# Minibinder design against a chalcone isomerase domain-containing protein

The site on this chalcone isomerase domain-containing protein, from a Magnetococcales bacterium, posed a mixed chemical problem: a binder had to cover a run of phenylalanines while accommodating charged loops beside it. All structures and binding effects described here are computed estimates, presumably reasonable, and none was measured.

Target sequence: MKNIALKFTLLAMVLTFGSVNLAQALPEEIKKNYPDLVKVGQSDYYFFFIDVYDIELYQVEKVEDILALKITYNRDVAAKKRIEHAIEAIDRQGNFSPKTLSAWEGQMASIFPDVKDGDSITVFQNESMSTEFYHNDDYRGVINSPEFTEAFIGTWLGKHATDQSIKHDLLKDAFHTEE

Starting 72-residue minibinder: SEEEIARMGAKLKAYEEEAKKRGLDFPPVDGVDFSNEEELEDFNKGLVKFFADNGIFLTLERMREEVEKLKN

Predicted structure:
């Protein structure tokens, strides 16, 4: 009987499809409008021993003003806690007034969803230095502030990034790294 | 094995110390017999609460799996 060989073949096909289904891709609207975005870096965020999310950096060669961070969650995470952590990380990027931080917190509260295991959030820095947000393929909104965009993206990629190991992983093979 | 359980306990103790430094309320590790199924289960329930308090939601079944990995 050759059932073992057939089972191994089917298992290999399932694993191959599983890998493709887990492949991280940018939202369709971003891919359509920015087909030259390519993945240049990736890392993982842990909270203690729990793998919370995977993160990927996308850039366009020779275009410094555009990037995407695709964050794929491996756990359910509450929006309220994500916003609290984001505000704390933003505050480390510069000297922002409480009024500014409160206004940004309010804008994120209207944009950030709760995330479930397997969900992605894409953070897209556009040509106007504004921050666009996607939940899976769904556009969630934009914060039209260069100051916010620099501070928020800076929480992963800036001088005072929360996790310097993640920053290193994302940037080591990036197209243009200004020191 | 006894070695695997000791390795898990040492990692959990290190995480407890990290949590203390950050002002977070990690379940106490000292005095837990990790070879005792009821004590391990109670500790795992404490971890589920700890992560939920930090906005990270895992089922008890998934927590058992993650804690088991610490034996490696």
């Amino acid at each position: 009987m050759k059932n073992i060989a057939l089972k191994f073949t089917l298992l290999a096909m399932v694993l191959t499809f599983g890998s493709v289904n887990l492949a991280q891709a940018l939202p369709e609207e971003i891919k359509k409008n920015y087909p030259d975005l390519v993945k240049v870096g990736q890392s993982d965020y842990y909270f203690f021993f729990i793998d919370v999310y995977d993160i990927e950096l996308y850039q366009v060669e020779k275009v410094e003003d555009i990037l995407a961070l695709k964050i794929t969650y491996n756990r359910d995470v509450a929006a309220k806690k994500r916003i609290e952590h984001a505000i704390e990380a933003i505050d480390r990027q510069g000297n922002f007034s409480p009024k500014t931080l409160s206004a940004w917190e309010g804008q994120m509260a209207s944009i950030f969803p709760d995330v479930k295991d397997g969900d992605s959030i894409t953070v897209f820095q556009n040509e106007s230095m504004s921050t666009e947000f996607y939940h899976n393929d769904d556009y969630r909104g934009v914060i039209n502030s260069p100051e916010f965009t620099e501070a928020f993206i800076g929480t992963w990629l800036g001088k005072h990034a929360t996790d310097q190991s993640i920053k290193h992983d994302l940037l080591k093979d990036a197209f243009h790294t200004e020191e | 094995s006894e070695e695997e359980i000791a390795r898990m306990g040492a990692k959990l103790k290190a995480y407890e110390e990290e949590a203390k430094k950050r002002g977070l309320d990690f379940p106490p590790v000292d005095g837990v017999d990790f070879s005792n199924e009821e004590e391990l289960e109670d500790f795992n329930k404490g971890l589920v609460k700890f992560f939920a308090d930090n906005g990270i939601f895992l089922t008890l079944e998934r927590m058992r799996e993650e804690v088991e990995k610490l034996k490696n």

In the starting model, the binder's three helices and their connecting loops gathered around target Phe47, Phe48, Phe49 and Ile50. The loop after helix 2 made backbone hydrogen bonds to target Asp76 and Ala78, while helix 3 formed salt bridges with target Arg75 and Asp117. Each mutant was made from, and compared with, the best design so far, called the baseline.

## Phe57 to Leu

Mutating binder Phe57 to Leu improved predicted binding relative to the starting design. This loop residue kept its backbone hydrogen bond and packing with target Asp76 but stopped touching target Ala78. The aromatic ring appeared dispensable, and a smaller side chain may have fitted more easily, though the contacts alone did not explain the gain. Leu57 was carried forward.

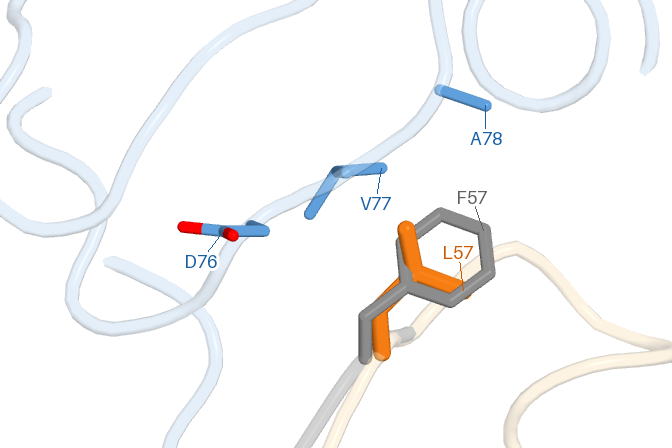
Phe57 to Leu, with the old side chain in gray, the new one in orange, and target Asp76, Val77 and Ala78 in blue. Dashes in these pictures mark polar contacts in a single prediction; the description keeps to bonds found in a majority of the models.

## Val67 to Ile

With Val67 changed to Ile, predicted affinity fell far below the baseline. Valine in helix 3 had rested against target Phe49, whereas the mutant could not be placed reliably on the target. There may have been no room for the extra carbon, but without a dependable structure that remained an inference. Val67 stayed.

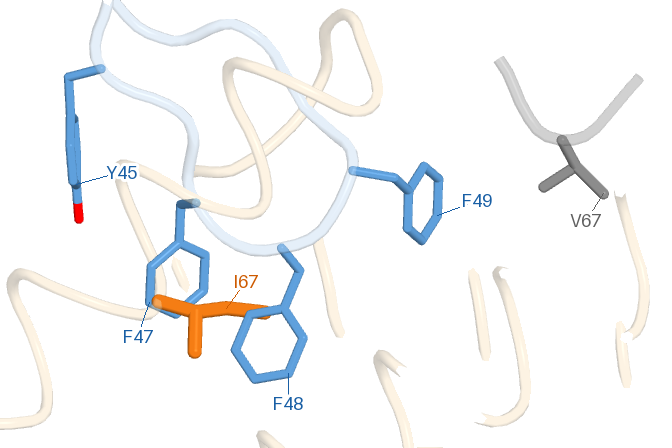
Val67 to Ile, overlaid on the earlier design's pose, with target Tyr45, Phe47, Phe48 and Phe49.

## Asn54 to Gln

Compared with the baseline, the binder carrying Asn54 to Gln showed a gain in predicted affinity. Both amides lay against target Phe47 from the end of helix 2. Glutamine's additional methylene may have let it settle better on the ring, although it reached no new partner. Gln54 joined Leu57 in the baseline.

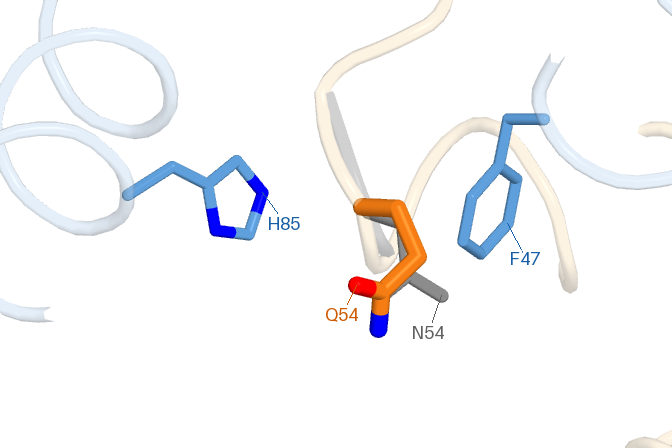
Asn54 to Gln beside target Phe47 and His85.

## Glu18 to Gln

The Glu18 to Gln mutation left predicted binding about unchanged. This helix 1 residue contacted target Phe48 with or without its negative charge, suggesting that the contact did not rely on the carboxylate. The baseline kept Glu18.

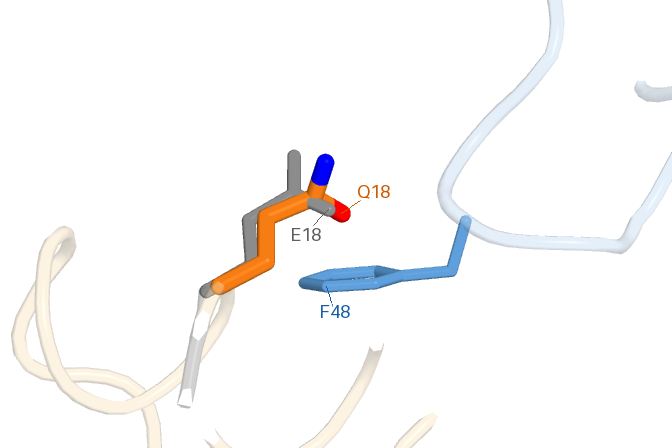
Glu18 to Gln beside target Phe48.

## Tyr15 to Leu

For Tyr15 to Leu, modelled affinity held near the baseline. Leucine in helix 1 met target Phe48 and Phe49 as tyrosine had, so an aliphatic side chain seemed an adequate substitute for the ring and its hydroxyl. With no advantage, it was not adopted.

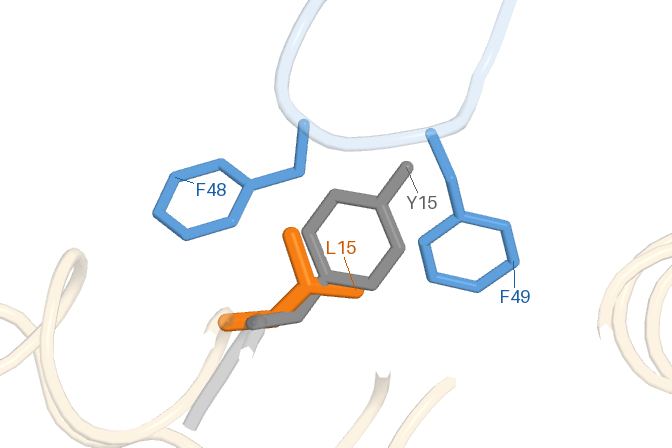
Tyr15 to Leu with target Phe48 and Phe49.

## Leu58 to Trp

Against the baseline, the Leu58 to Trp mutant showed a large loss of predicted affinity. Tryptophan preserved this loop position's contacts with target Ile50 and Arg75. Elsewhere, however, binder Phe51, Leu57 and Met63 lost their packing against target Phe48, Asp76 and Phe49, respectively. The bulky indole probably pushed neighboring parts of the interface apart. Leu58 was retained.

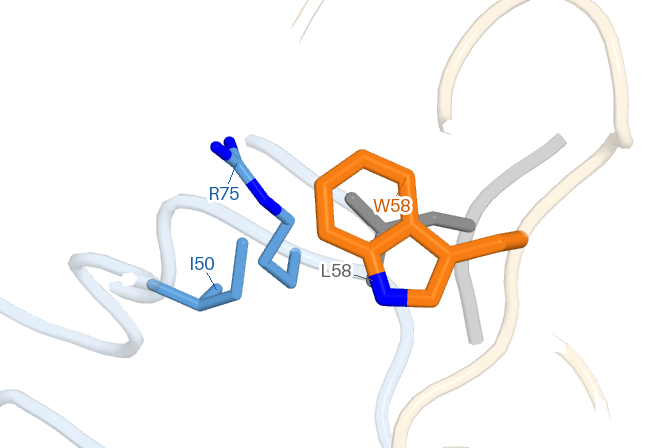
Leu58 to Trp with target Ile50 and Arg75.

## Leu24 to Trp

Mutating Leu24 to Trp weakened predicted binding relative to the baseline. Either residue, in the loop after helix 1, touched target Phe47 and Phe48, so the contacts gave no clear explanation. A large, rigid ring may have fitted those phenylalanines less well than leucine did. The mutation was dropped.

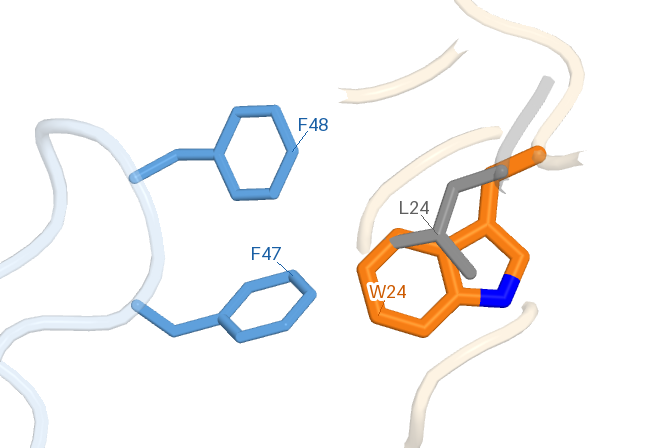
Leu24 to Trp beside target Phe47 and Phe48.

## Leu58 to His

With Leu58 changed to His, computed affinity remained about that of the baseline. Histidine maintained the packing against target Ile50 and Arg75 and added a hydrogen bond to that arginine. The cost of removing water from a polar ring may have offset the new bond. Read alongside tryptophan, this suggested that the position was more sensitive to bulk than to polarity. Leucine stayed.

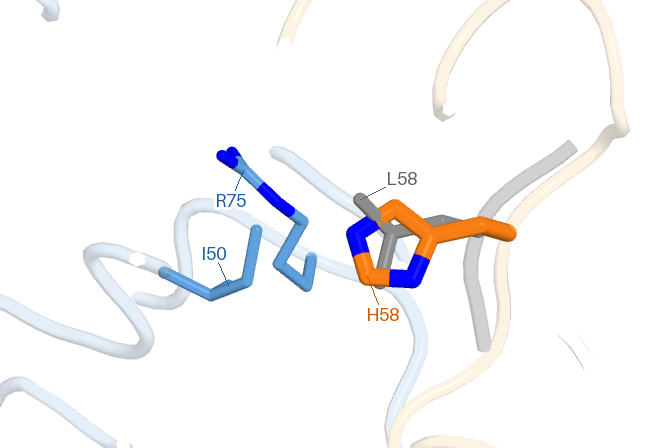
Leu58 to His with target Ile50 and Arg75.

## Leu47 to Gln

Relative to the baseline, the binder carrying Leu47 to Gln showed essentially no change in predicted affinity. Glutamine in helix 2 took over leucine's contact with target Phe49, perhaps using its methylenes while leaving the amide exposed to water. It was not carried forward.

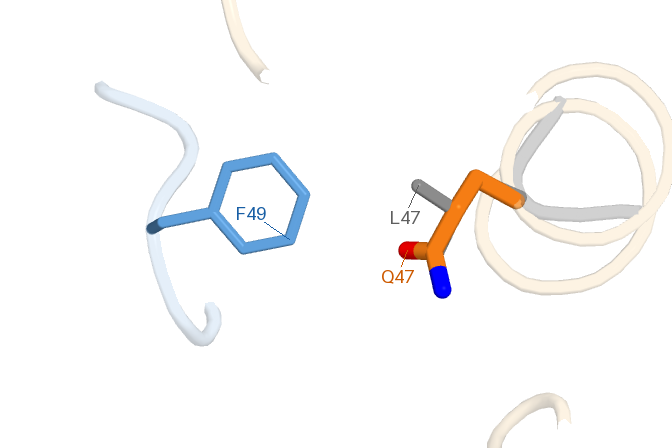
Binder Leu47 to Gln beside target Phe49.

## Met63 to Leu

The Met63 to Leu mutation made little difference to expected binding. Both side chains reached target Phe49 from helix 3, suggesting that a medium-sized hydrophobic residue sufficed, with no particular need for sulfur. Met63 remained in place.

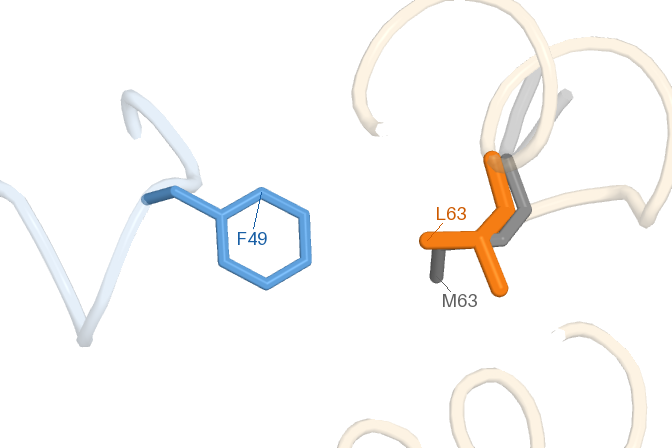
Met63 to Leu beside target Phe49.

## Leu12 to Ile

For Leu12 to Ile, the baseline's predicted affinity was roughly retained. Leucine in helix 1 had only grazed target Phe49, and isoleucine made no consistent contact with the target. There was probably little to lose at this peripheral position, and Leu12 was kept.

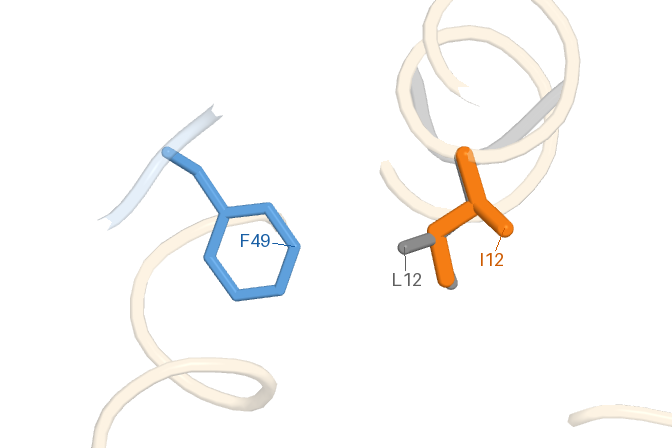
Leu12 to Ile, shown with target Phe49.

## Glu66 to Lys

Compared with the baseline, the Glu66 to Lys mutant suffered a large drop in predicted affinity. Glutamate in helix 3 had lain against target Phe49 and Ile50 and formed a salt bridge with target Arg75. Lysine instead brought a positive charge against that arginine, while pairing with target Asp117 and hydrogen bonding to the backbone of target Asn74.

The binder also shifted. Its Leu47 and Met63 left target Phe49, and its Leu58 left target Arg75. Binder Ile5 and Met8 now touched target Phe8, with Met8 also reaching target Ala12. Charge reversal probably destabilized the original arrangement by more than the new contacts could repay. Glu66 stayed.

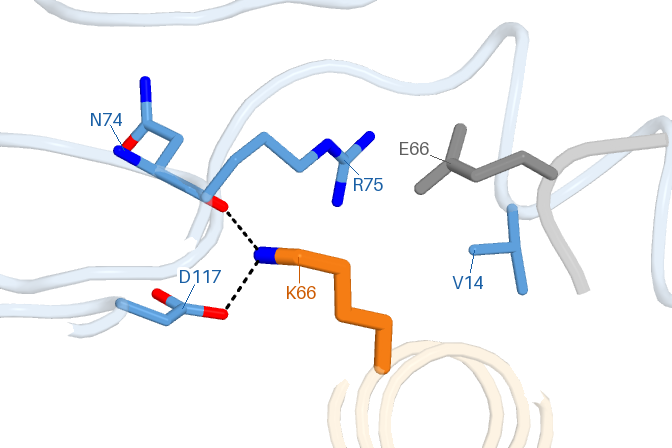
Glu66 to Lys, with the old binder overlaid on the new pose, and target Val14, Asn74, Arg75 and Asp117.

## Glu18 to Asp

Mutating Glu18 to Asp left modelled binding close to the baseline. The shorter acid still reached target Phe48. Together with the glutamine mutant, this suggested that neither exact length nor charge mattered much here. Aspartate was not adopted.

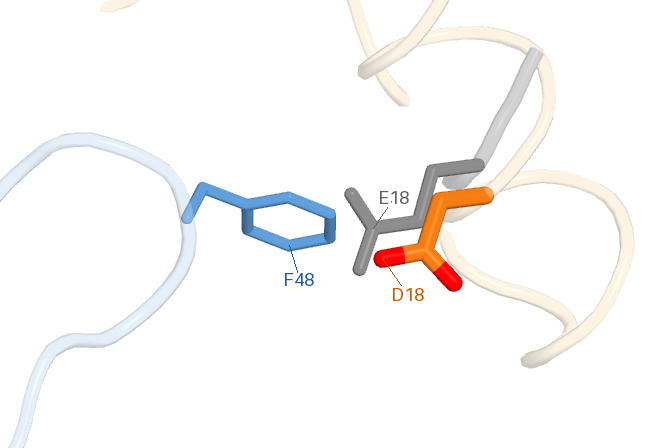
Glu18 to Asp beside target Phe48.

## Ile56 to Lys

With Ile56 changed to Lys, predicted affinity diminished sharply versus the baseline. This loop isoleucine had nestled among target Phe47, Val52 and Arg75, but the mutant yielded no trustworthy bound arrangement. Lysine would plausibly have buried a charge against hydrophobic residues and beside an already positive arginine. Ile56 was retained.

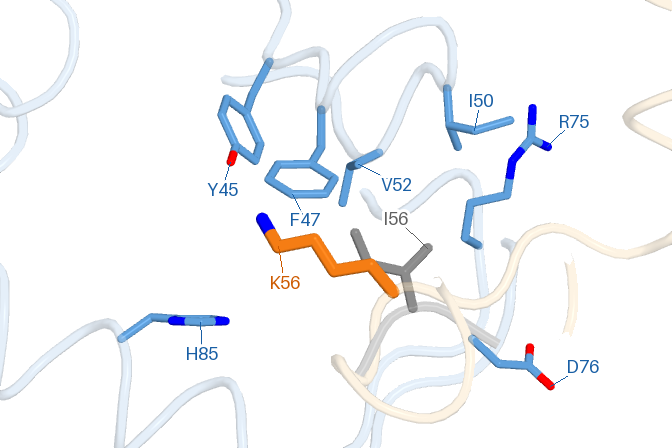
Ile56 to Lys, overlaid on the earlier design's pose, with target Tyr45, Phe47, Ile50, Val52, Arg75, Asp76 and His85.

## Phe26 to Ile

Against the baseline, the binder carrying Phe26 to Ile showed no appreciable change in computed affinity. Phenylalanine in the loop after helix 1 had touched target Phe49, while isoleucine found no stable partner on the target. Binder Phe51 also lost contact with target Phe48. The remaining packing around these rings apparently sufficed. The baseline kept Phe26.

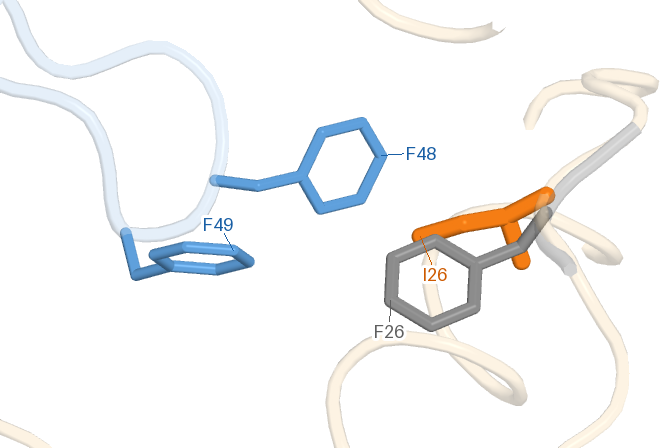
Phe26 to Ile, shown with target Phe48 and Phe49.

## The final design

The best design combined Phe57 to Leu with Asn54 to Gln. It was predicted to bind far better than the start, and its interface was modelled with confidence.

Final sequence: SEEEIARMGAKLKAYEEEAKKRGLDFPPVDGVDFSNEEELEDFNKGLVKFFADQGILLTLERMREEVEKLKN

In this model, binder Arg22 also lay against target Phe48, and the backbone of binder Asp53 accepted a hydrogen bond from target Lys81. Neither contact could be credited to one mutation alone.

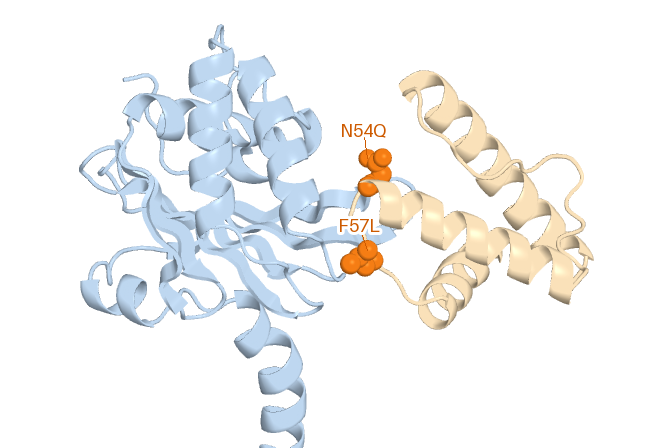
The final complex, with the target in pale blue, the binder in pale orange, and the changed side chains, Gln54 and Leu57, as orange spheres.

## What this target wanted from a binder

The predictions favored closely fitted, largely hydrophobic cover for target Phe47 through Ile50, including binder Leu24, Ile56, Leu58 and Val67. Binder Phe50, Phe51 and Leu70 also lined this patch but were not varied. Along the neighboring target loop, the favored arrangement had backbone hydrogen bonds from binder Gly55 and Leu57, with an acidic residue at binder position 66 facing target Arg75. Leucine was preferred to phenylalanine at binder position 57, and glutamine to asparagine at 54.

Binder positions 12, 15, 18, 26, 47 and 63 tolerated the substitutions tried without benefiting, as position 58 did histidine. The predictions argued against tryptophan at 24 or 58, lysine at 56 or 66, and even the small step from valine to isoleucine at 67.